The target is an esterase from Bdellovibrionota.

Target sequence: MGIMSTKRIWFKDNLTIEAIEKWSANTMVDHLDMHITEIGEDFLRGDMPVDHRTVQPQRRLHGGASAALAETLGSIAANLTLNNETHVAFGQTLFCQHLRPGVSGRVSGVARPVHIGRTSQVWEINIETEEGKVVCSSRLTMAVVRK

Starting nanobody binder, numbered sequentially: EVQLLESGGGEVQPGGSLRLSCAASGFTISKRDMSWYRQAPGKQREWVSTIQIRGRTSYAESVKGRFTISRDNAKNTLYLQMSSLRAEDTAVYYCAARDYSIPRSVDYDGPGFDYWGQGTLVTVKP

Structure prediction before any mutation:
Amino acid sequence: MGIMSTKRIWFKDNLTIEAIEKWSANTMVDHLDMHITEIGEDFLRGDMPVDHRTVQPQRRLHGGASAALAETLGSIAANLTLNNETHVAFGQTLFCQHLRPGVSGRVSGVARPVHIGRTSQVWEINIETEEGKVVCSSRLTMAVVRK
Amino acid sequence: EVQLLESGGGEVQPGGSLRLSCAASGFTISKRDMSWYRQAPGKQREWVSTIQIRGRTSYAESVKGRFTISRDNAKNTLYLQMSSLRAEDTAVYYCAARDYSIPRSVDYDGPGFDYWGQGTLVTVKP
Repeated sequence: MGIMSTKRIWFKDNLTIEAIEKWSANTMVDHLDMHITEIGEDFLRGDMPVDHRTVQPQRRLHGGASAALAETLGSIAANLTLNNETHVAFGQTLFCQHLRPGVSGRVSGVARPVHIGRTSQVWEINIETEEGKVVCSSRLTMAVVRK
Repeated sequence: EVQLLESGGGEVQPGGSLRLSCAASGFTISKRDMSWYRQAPGKQREWVSTIQIRGRTSYAESVKGRFTISRDNAKNTLYLQMSSLRAEDTAVYYCAARDYSIPRSVDYDGPGFDYWGQGTLVTVKP
């Protein structure tokens, strides 16, 4: 019998959602009511409402709000893979394809690594409705910089 | 191996109530988003309700105010309390689980959830 396991990618052993969300207090993350909802072995999940804070004039999720969630999740995930005493990652490029409208409730984004390199990282962030339909597909390139 | 087993379906008069159960094995339901879906004869499967890992619930507009999703983590069981049932609620009801550790390609066009039960039939008499 083969046992398949996912290798853990995070730098710290005792990572908690509470700790991550404390960093985000009084930022855009808090303003748009984004929450980290799950830390997997190799992915980070968060969500964001579809309401007056995040909709565009036709009351659909604003594409820019989706982009903000994607950037947020990818940037947090990238920095969680690093020793932040010595290295930090900054976003360089975000590419988004807006495929379906977000209409109500909350959308969930999941950031997964495509490439975790010494000087750069690439993350995929897919954002879904509550019934699992893709709203936005994105790729985020992060520059890894010595402090 | 993941298994989801629905029960509690049956025949009911319009305006009546039923409670569906979904017993899960092979995983812990509190660590997954859990959903109910339904499929009426000759129709596409449609989403009914979801309860997320952290307990947030959501409902399709057609069932809001009439259906309540809940779970009992100690029994590893998902529930759907249905009330004020109507003829259009007649369907096979499916329990489903979403596992975000399973990556999906950008062109994925399959079901929104990863694991499915075999369903339980609810019939609301005309």

All structures and binding outcomes here come from computation rather than experiment.

## Trial 1: R56S and R104Y

Binder R56, in CDR2, rests against the like-charged target R106, while R104, in CDR3, grazes target E124, N126, E128 and G132. Is R56S with R104Y predicted to improve, impair or maintain binding?

It is predicted to impair binding greatly, so the starting design remains the incumbent, the best so far. No reliable pose emerges to show which edit is responsible.

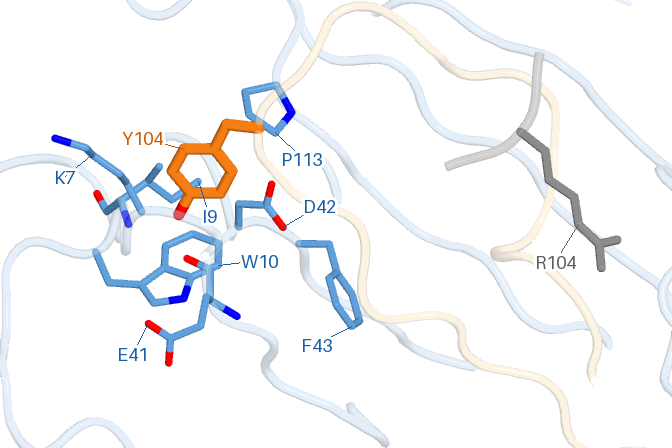
R104Y is overlaid on the earlier pose near target W10, D42 and F43, with the old side chain gray, the new one orange and target residues blue. The close-ups each come from a single predicted structure, whose polar contacts are dashed; some don't hold up in repeat predictions, and the text doesn't count them.

## Trial 2: R56Y and R98H

Binder R56 leans on target R106, and R98, in CDR3, forms a salt bridge with target E128 near target R112. True or false: R56Y with R98H would outperform the incumbent?

False; it is predicted to underperform badly and cannot be placed with confidence. Losing the salt bridge may contribute, though neither edit is tested alone.

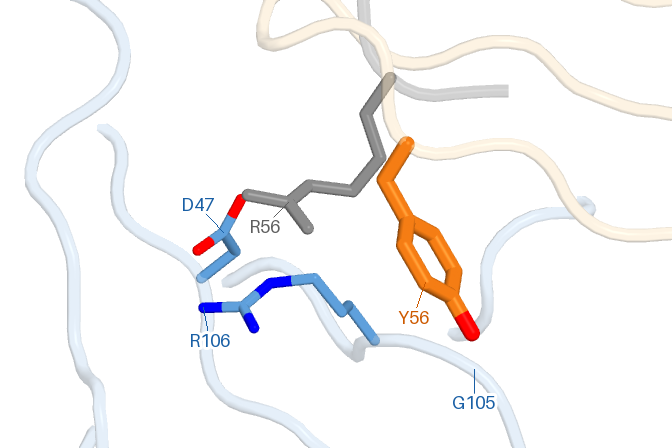
R56Y is shown with target D47, G105 and R106.

## Trial 3: Q52N and I102T

Binder Q52, in CDR2, brushes target R45, D47, S108 and E130. In CDR3, the backbone of I102 hydrogen-bonds to target R112. Does the variant with Q52N and I102T bind more tightly?

No; predicted binding is weaker. N52 hydrogen-bonds to target D47, but T102 only grazes target R112, and binder Y37 and F113 lose their contacts with target E131. These losses may outweigh the new bond.

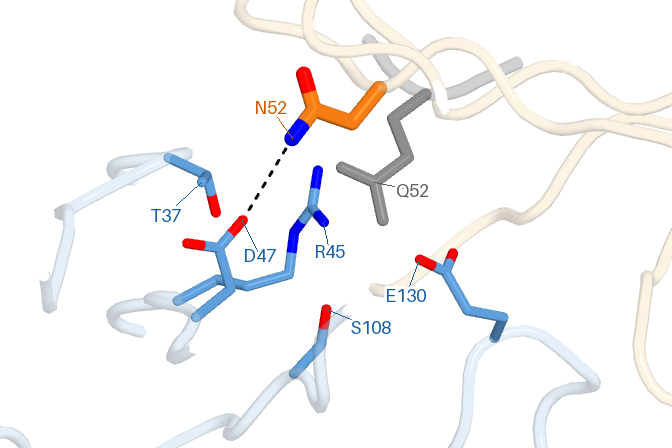
Q52N is shown with target R45, D47 and E130.

## Trial 4: R54V

Binder R54, in CDR2, lies against target T37. Does R54V gain or lose affinity?

It gains predicted affinity and becomes the incumbent. V54 still meets target T37, and binder R56 gains a salt bridge with target D47, although binder S58 loses its bond to target E130 and binder F113 its packing against target E131. A compact valine may supply the packing while easing the crowding of positive charge in this loop.

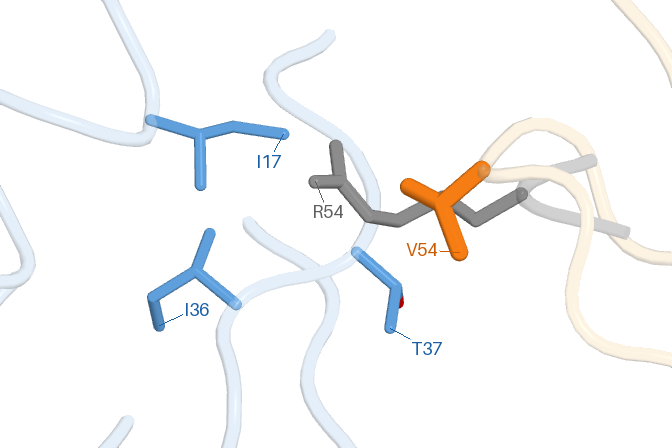
R54V is shown with target I17, I36 and T37.

## Trial 5: R98Y and I102K

Binder R98 pairs with target E128, while binder I102 now only skims target R112. Is R98Y with I102K a gain, a loss or neutral?

A large predicted loss, with no dependable pose. Tyrosine cannot form the salt bridge, which fits the earlier result with histidine, but both trials include a second edit.

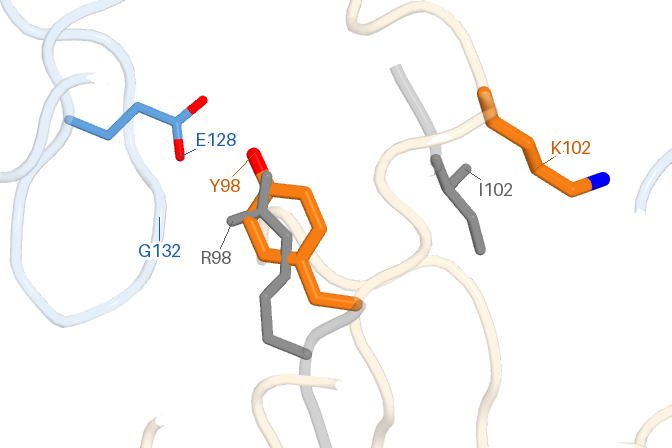
R98Y and I102K are shown with target E128 and G132.

## Trial 6: D33N

Binder D33, in CDR1, makes a salt bridge with target R45. Would you expect D33N to improve, impair or maintain binding?

It is expected to impair binding severely. Asparagine keeps roughly the same shape without the charge, but no trustworthy pose shows whether the missing salt bridge is the cause.

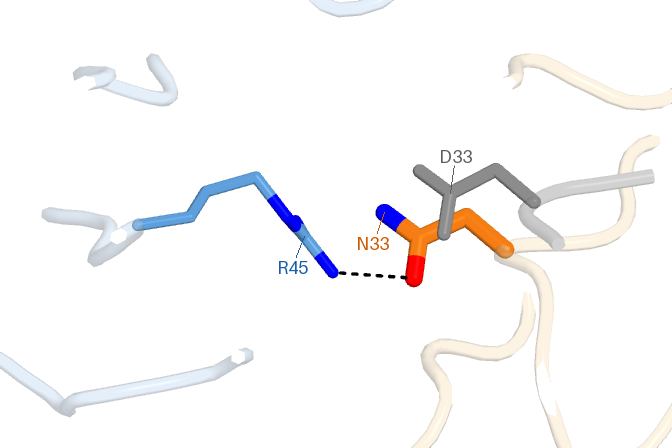
D33N is shown with target R45.

## Trial 7: P103D

Binder P103, in CDR3, sits against target R112. True or false: P103D would beat the incumbent?

False; it is expected to underperform. D103 keeps that contact and the binder I102 backbone regains its bond to target R112, but the new carboxylate lies near target E124. Charge repulsion, or the loss of proline's rigidity, may be the cost.

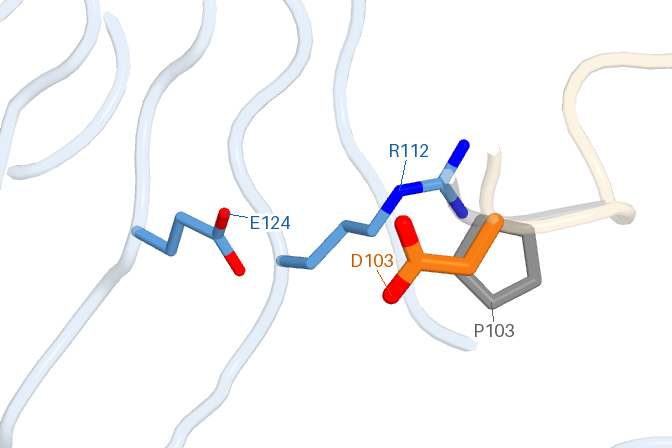
P103D is shown with target R112 and E124.

## Trial 8: I53H and R56W

In CDR2, binder I53 rests on target E38, while binder R56 pairs with target D47 and lies against target R106. Do I53H and R56W together tighten binding?

No; modelled binding is weaker. H53 contacts target T37 and E38 and hydrogen-bonds to target R45 and the T37 backbone. W56 meets target R106 and bonds to target E130, and binder Q52 and R104 also gain hydrogen bonds. The lost salt bridge may matter, but the contacts do not clearly explain the decline.

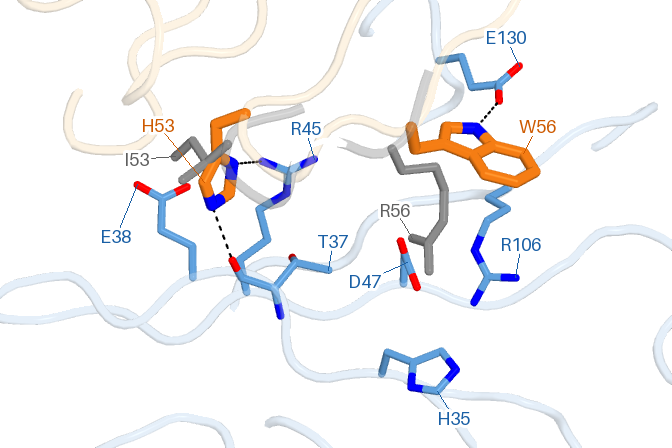
I53H and R56W are shown with target T37, E38, R45, D47, R106 and E130.

## Trial 9: F113M

Binder F113, in CDR3, hardly reaches target E130. Does F113M gain or lose affinity?

Neither; predicted affinity is about the same, and the incumbent stays. M113 touches just as lightly, suggesting that this position contributes little. New contacts elsewhere, with target H35, F43 and K133, bring no clear benefit.

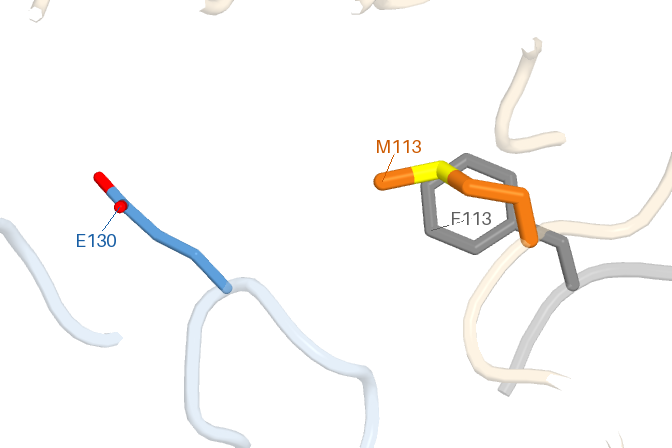
F113M is shown with target E130.

## Trial 10: D33P

Binder D33 still holds its salt bridge with target R45. Would you label D33P a gain, a loss or neutral?

A predicted gain, and the edit is carried forward. P33 only brushes target E38 and R45, but binder Q52 now meets target T37 and hydrogen-bonds to target R45, and binder Y37 bonds to the target E130 backbone. Binder W47, V54 and R56 lose some packing.

The salt bridge thus appears dispensable. Proline may shape CDR1 in a way that helps nearby residues engage, a compensation asparagine would not offer.

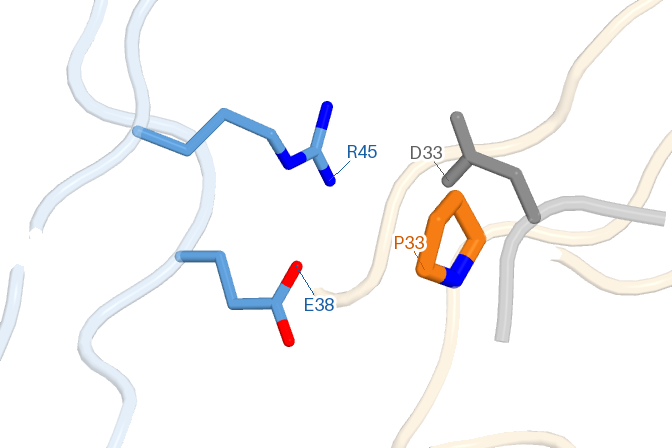
D33P is shown with target E38 and R45.

## Trial 11: S58H and I102R

Binder S58, in CDR2, now has no steady partner, and binder I102 grazes target R112. Is S58H with I102R expected to improve, impair or maintain binding?

It is predicted to improve binding, and both edits join the incumbent. H58 lies against target R106 and hydrogen-bonds to target E130, while the binder D109 backbone bonds to target K133. R102 still only grazes target R112. Histidine's longer reach is a plausible help, but the two edits' effects cannot be separated.

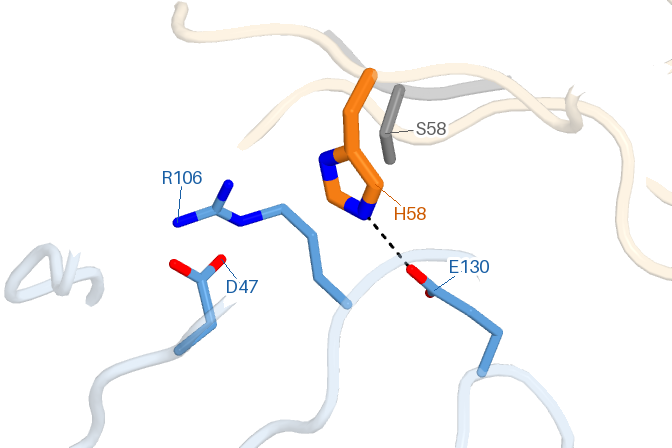
S58H is shown with target D47, R106 and E130.

## Trial 12: V106P

Binder V106, in CDR3, nestles against target V134 and S137. True or false: V106P would outperform the incumbent?

False; the two are predicted to roughly tie, so valine stays. P106 touches target N126, V134 and S137 only lightly, and a backbone bond from binder G110 to target K133 is lost. Close packing here seems to matter little.

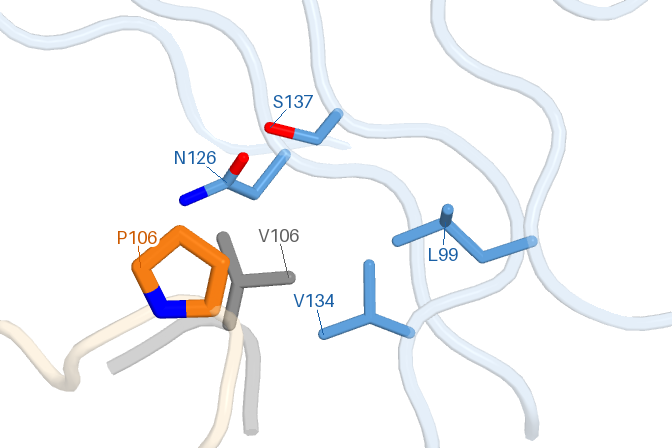
V106P is shown with target L99, N126, V134 and S137.

## Trial 13: G110E and P111Y

In CDR3, the binder G110 backbone hydrogen-bonds to target K133, and binder P111 skims target E131. Does the variant with G110E and P111Y bind more tightly?

No; predicted binding is far weaker, and the pose is uncertain. Glycine and proline often shape turns, so replacing both may distort the loop.

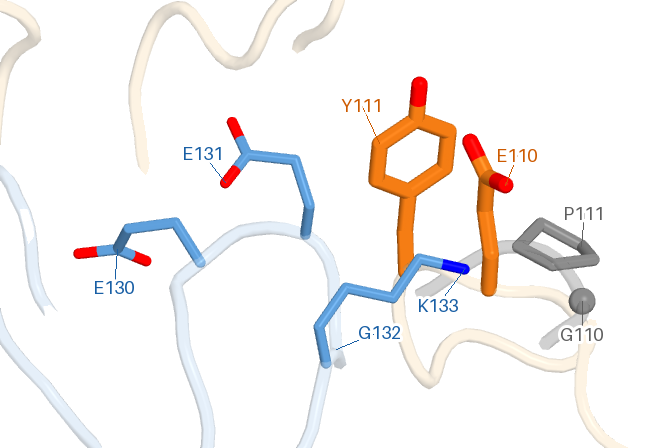
G110E and P111Y are overlaid on the earlier pose near target E130, E131, G132 and K133.

## Trial 14: S101P

Binder S101, in CDR3, lightly touches target F43 and R112. Does S101P gain or lose affinity?

It loses a great deal of predicted affinity, leaving no reliable pose. Proline's restricted backbone may disturb the adjacent binder Y100, which lies across target F43, R45 and V110.

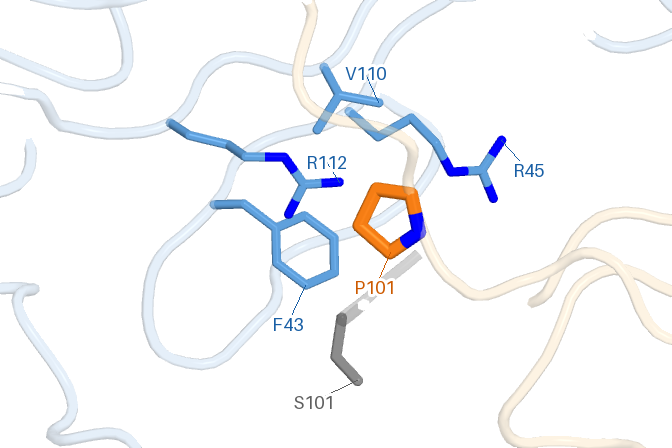
S101P is overlaid on the earlier pose near target F43, R45, V110 and R112.

## Trial 15: I53F

Binder I53 rests on target E38. Is I53F a gain, a loss or neutral?

A large predicted loss, with no convincing placement on the target. An aromatic ring may fit poorly here, consistent with the weaker prediction for the pair that includes I53H.

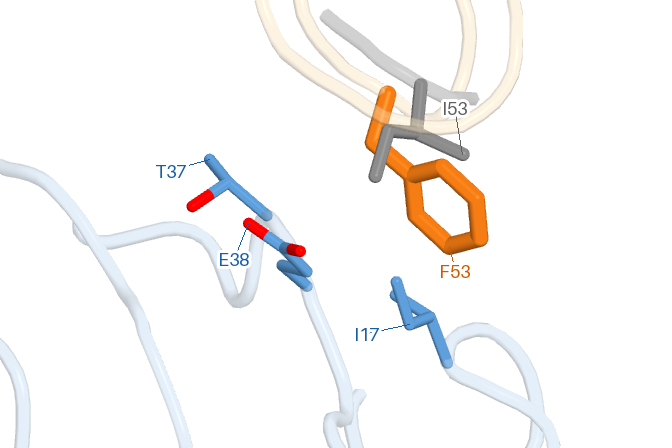
I53F is shown with target I17, T37 and E38.

## Trial 16: R32L

Binder R32, in CDR1, makes no lasting contact with the target. Should R32L improve, impair or maintain predicted binding?

Predicted binding improves, and the variant becomes the incumbent. L32 also has no steady partner, and binder D109 loses its backbone bond to target K133, so the contacts do not explain the gain. An indirect effect on loop shape or overall charge is possible.

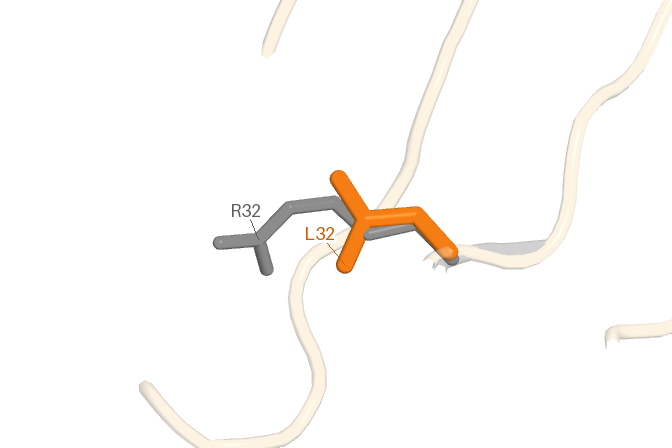
R32L is shown with no target residue close enough to draw.

## Trial 17: Y100W and D109Y

In CDR3, binder Y100 covers target F43, R45 and V110, and its backbone bonds to target R112. Binder D109 grazes target K133. True or false: Y100W with D109Y would beat the incumbent?

False; it is predicted to underperform. W100 keeps tyrosine's contacts and adds target S108 and E128, while Y109 has no steady partner. Binder S101 and R104 gain contacts, but the backbone bond between binder G112 and target E131 disappears. Either edit may shift the loop unfavorably despite the added contacts.

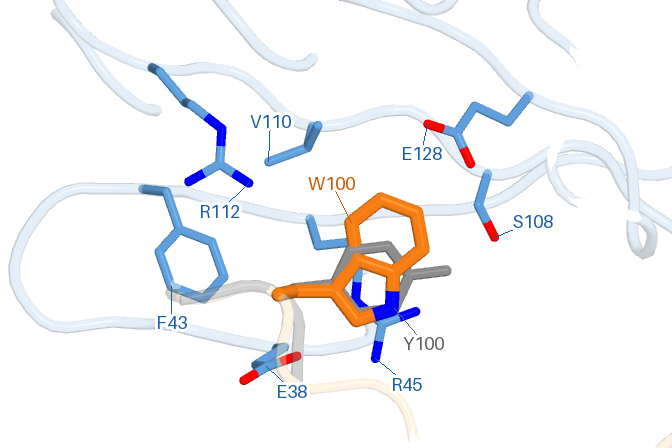
Y100W is shown with target F43, R45, S108, V110, R112 and E128.

## Trial 18: Q52D

Binder Q52 lies against target T37 and hydrogen-bonds to target R45 and D47. Does the Q52D variant bind more tightly?

No; computed binding is weaker. D52 loses these contacts and puts a negative charge near target D47. Glutamine probably suits this spot because its longer, neutral side chain can both donate and accept hydrogen bonds.

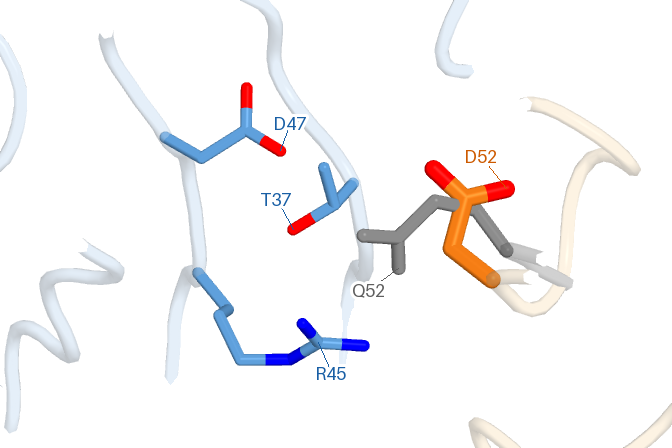
Q52D is shown with target T37, R45 and D47.

## The resulting design

The best design carries R32L, D33P, R54V, S58H and I102R. It is predicted to bind far better than the start, with a confidently modelled interface.

Final sequence: EVQLLESGGGEVQPGGSLRLSCAASGFTISKLPMSWYRQAPGKQREWVSTIQIVGRTHYAESVKGRFTISRDNAKNTLYLQMSSLRAEDTAVYYCAARDYSRPRSVDYDGPGFDYWGQGTLVTVKP

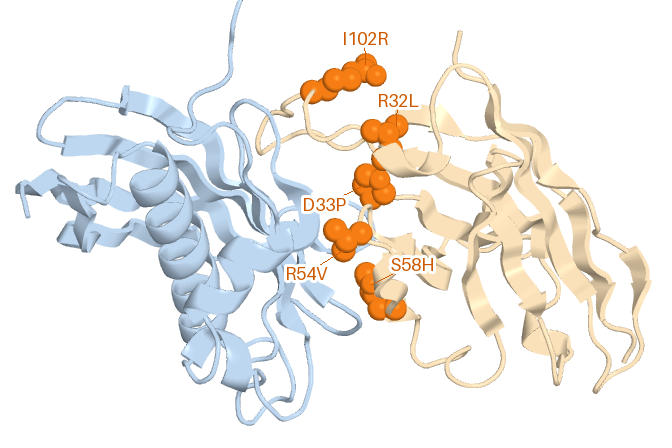
The whole final complex shows the target in pale blue and the binder in pale orange, with changed side chains as orange spheres.

## What this target wants

The predictions favor a binder that meets the target's mixed charges with both packing and hydrogen bonds. In CDR3, that means an aromatic Y100 over target F43, R45 and V110, a positive R98 beside target E128, and P103 against target R112. In CDR2, they favor a neutral Q52 spanning target R45 and D47, an aliphatic I53 on target E38, a compact V54, and R56 against target H35. Binder H58, adopted together with R102, offers a polar ring to target R106 and E130. Binder framework residues Y37 and W47 also hold target E130, and the binder G112 backbone bonds to target E131. In CDR1, the predictions prefer L32 and P33, although they make little direct contact.

Binder positions 106 and 113 tolerate the edits tried. The predictions disfavor aspartate at binder 52 or 103, near target acids, as well as phenylalanine at 53, asparagine at 33 and proline at 101. Paired edits also argue, less certainly, against replacing binder R56, R98, or G110 and P111 together.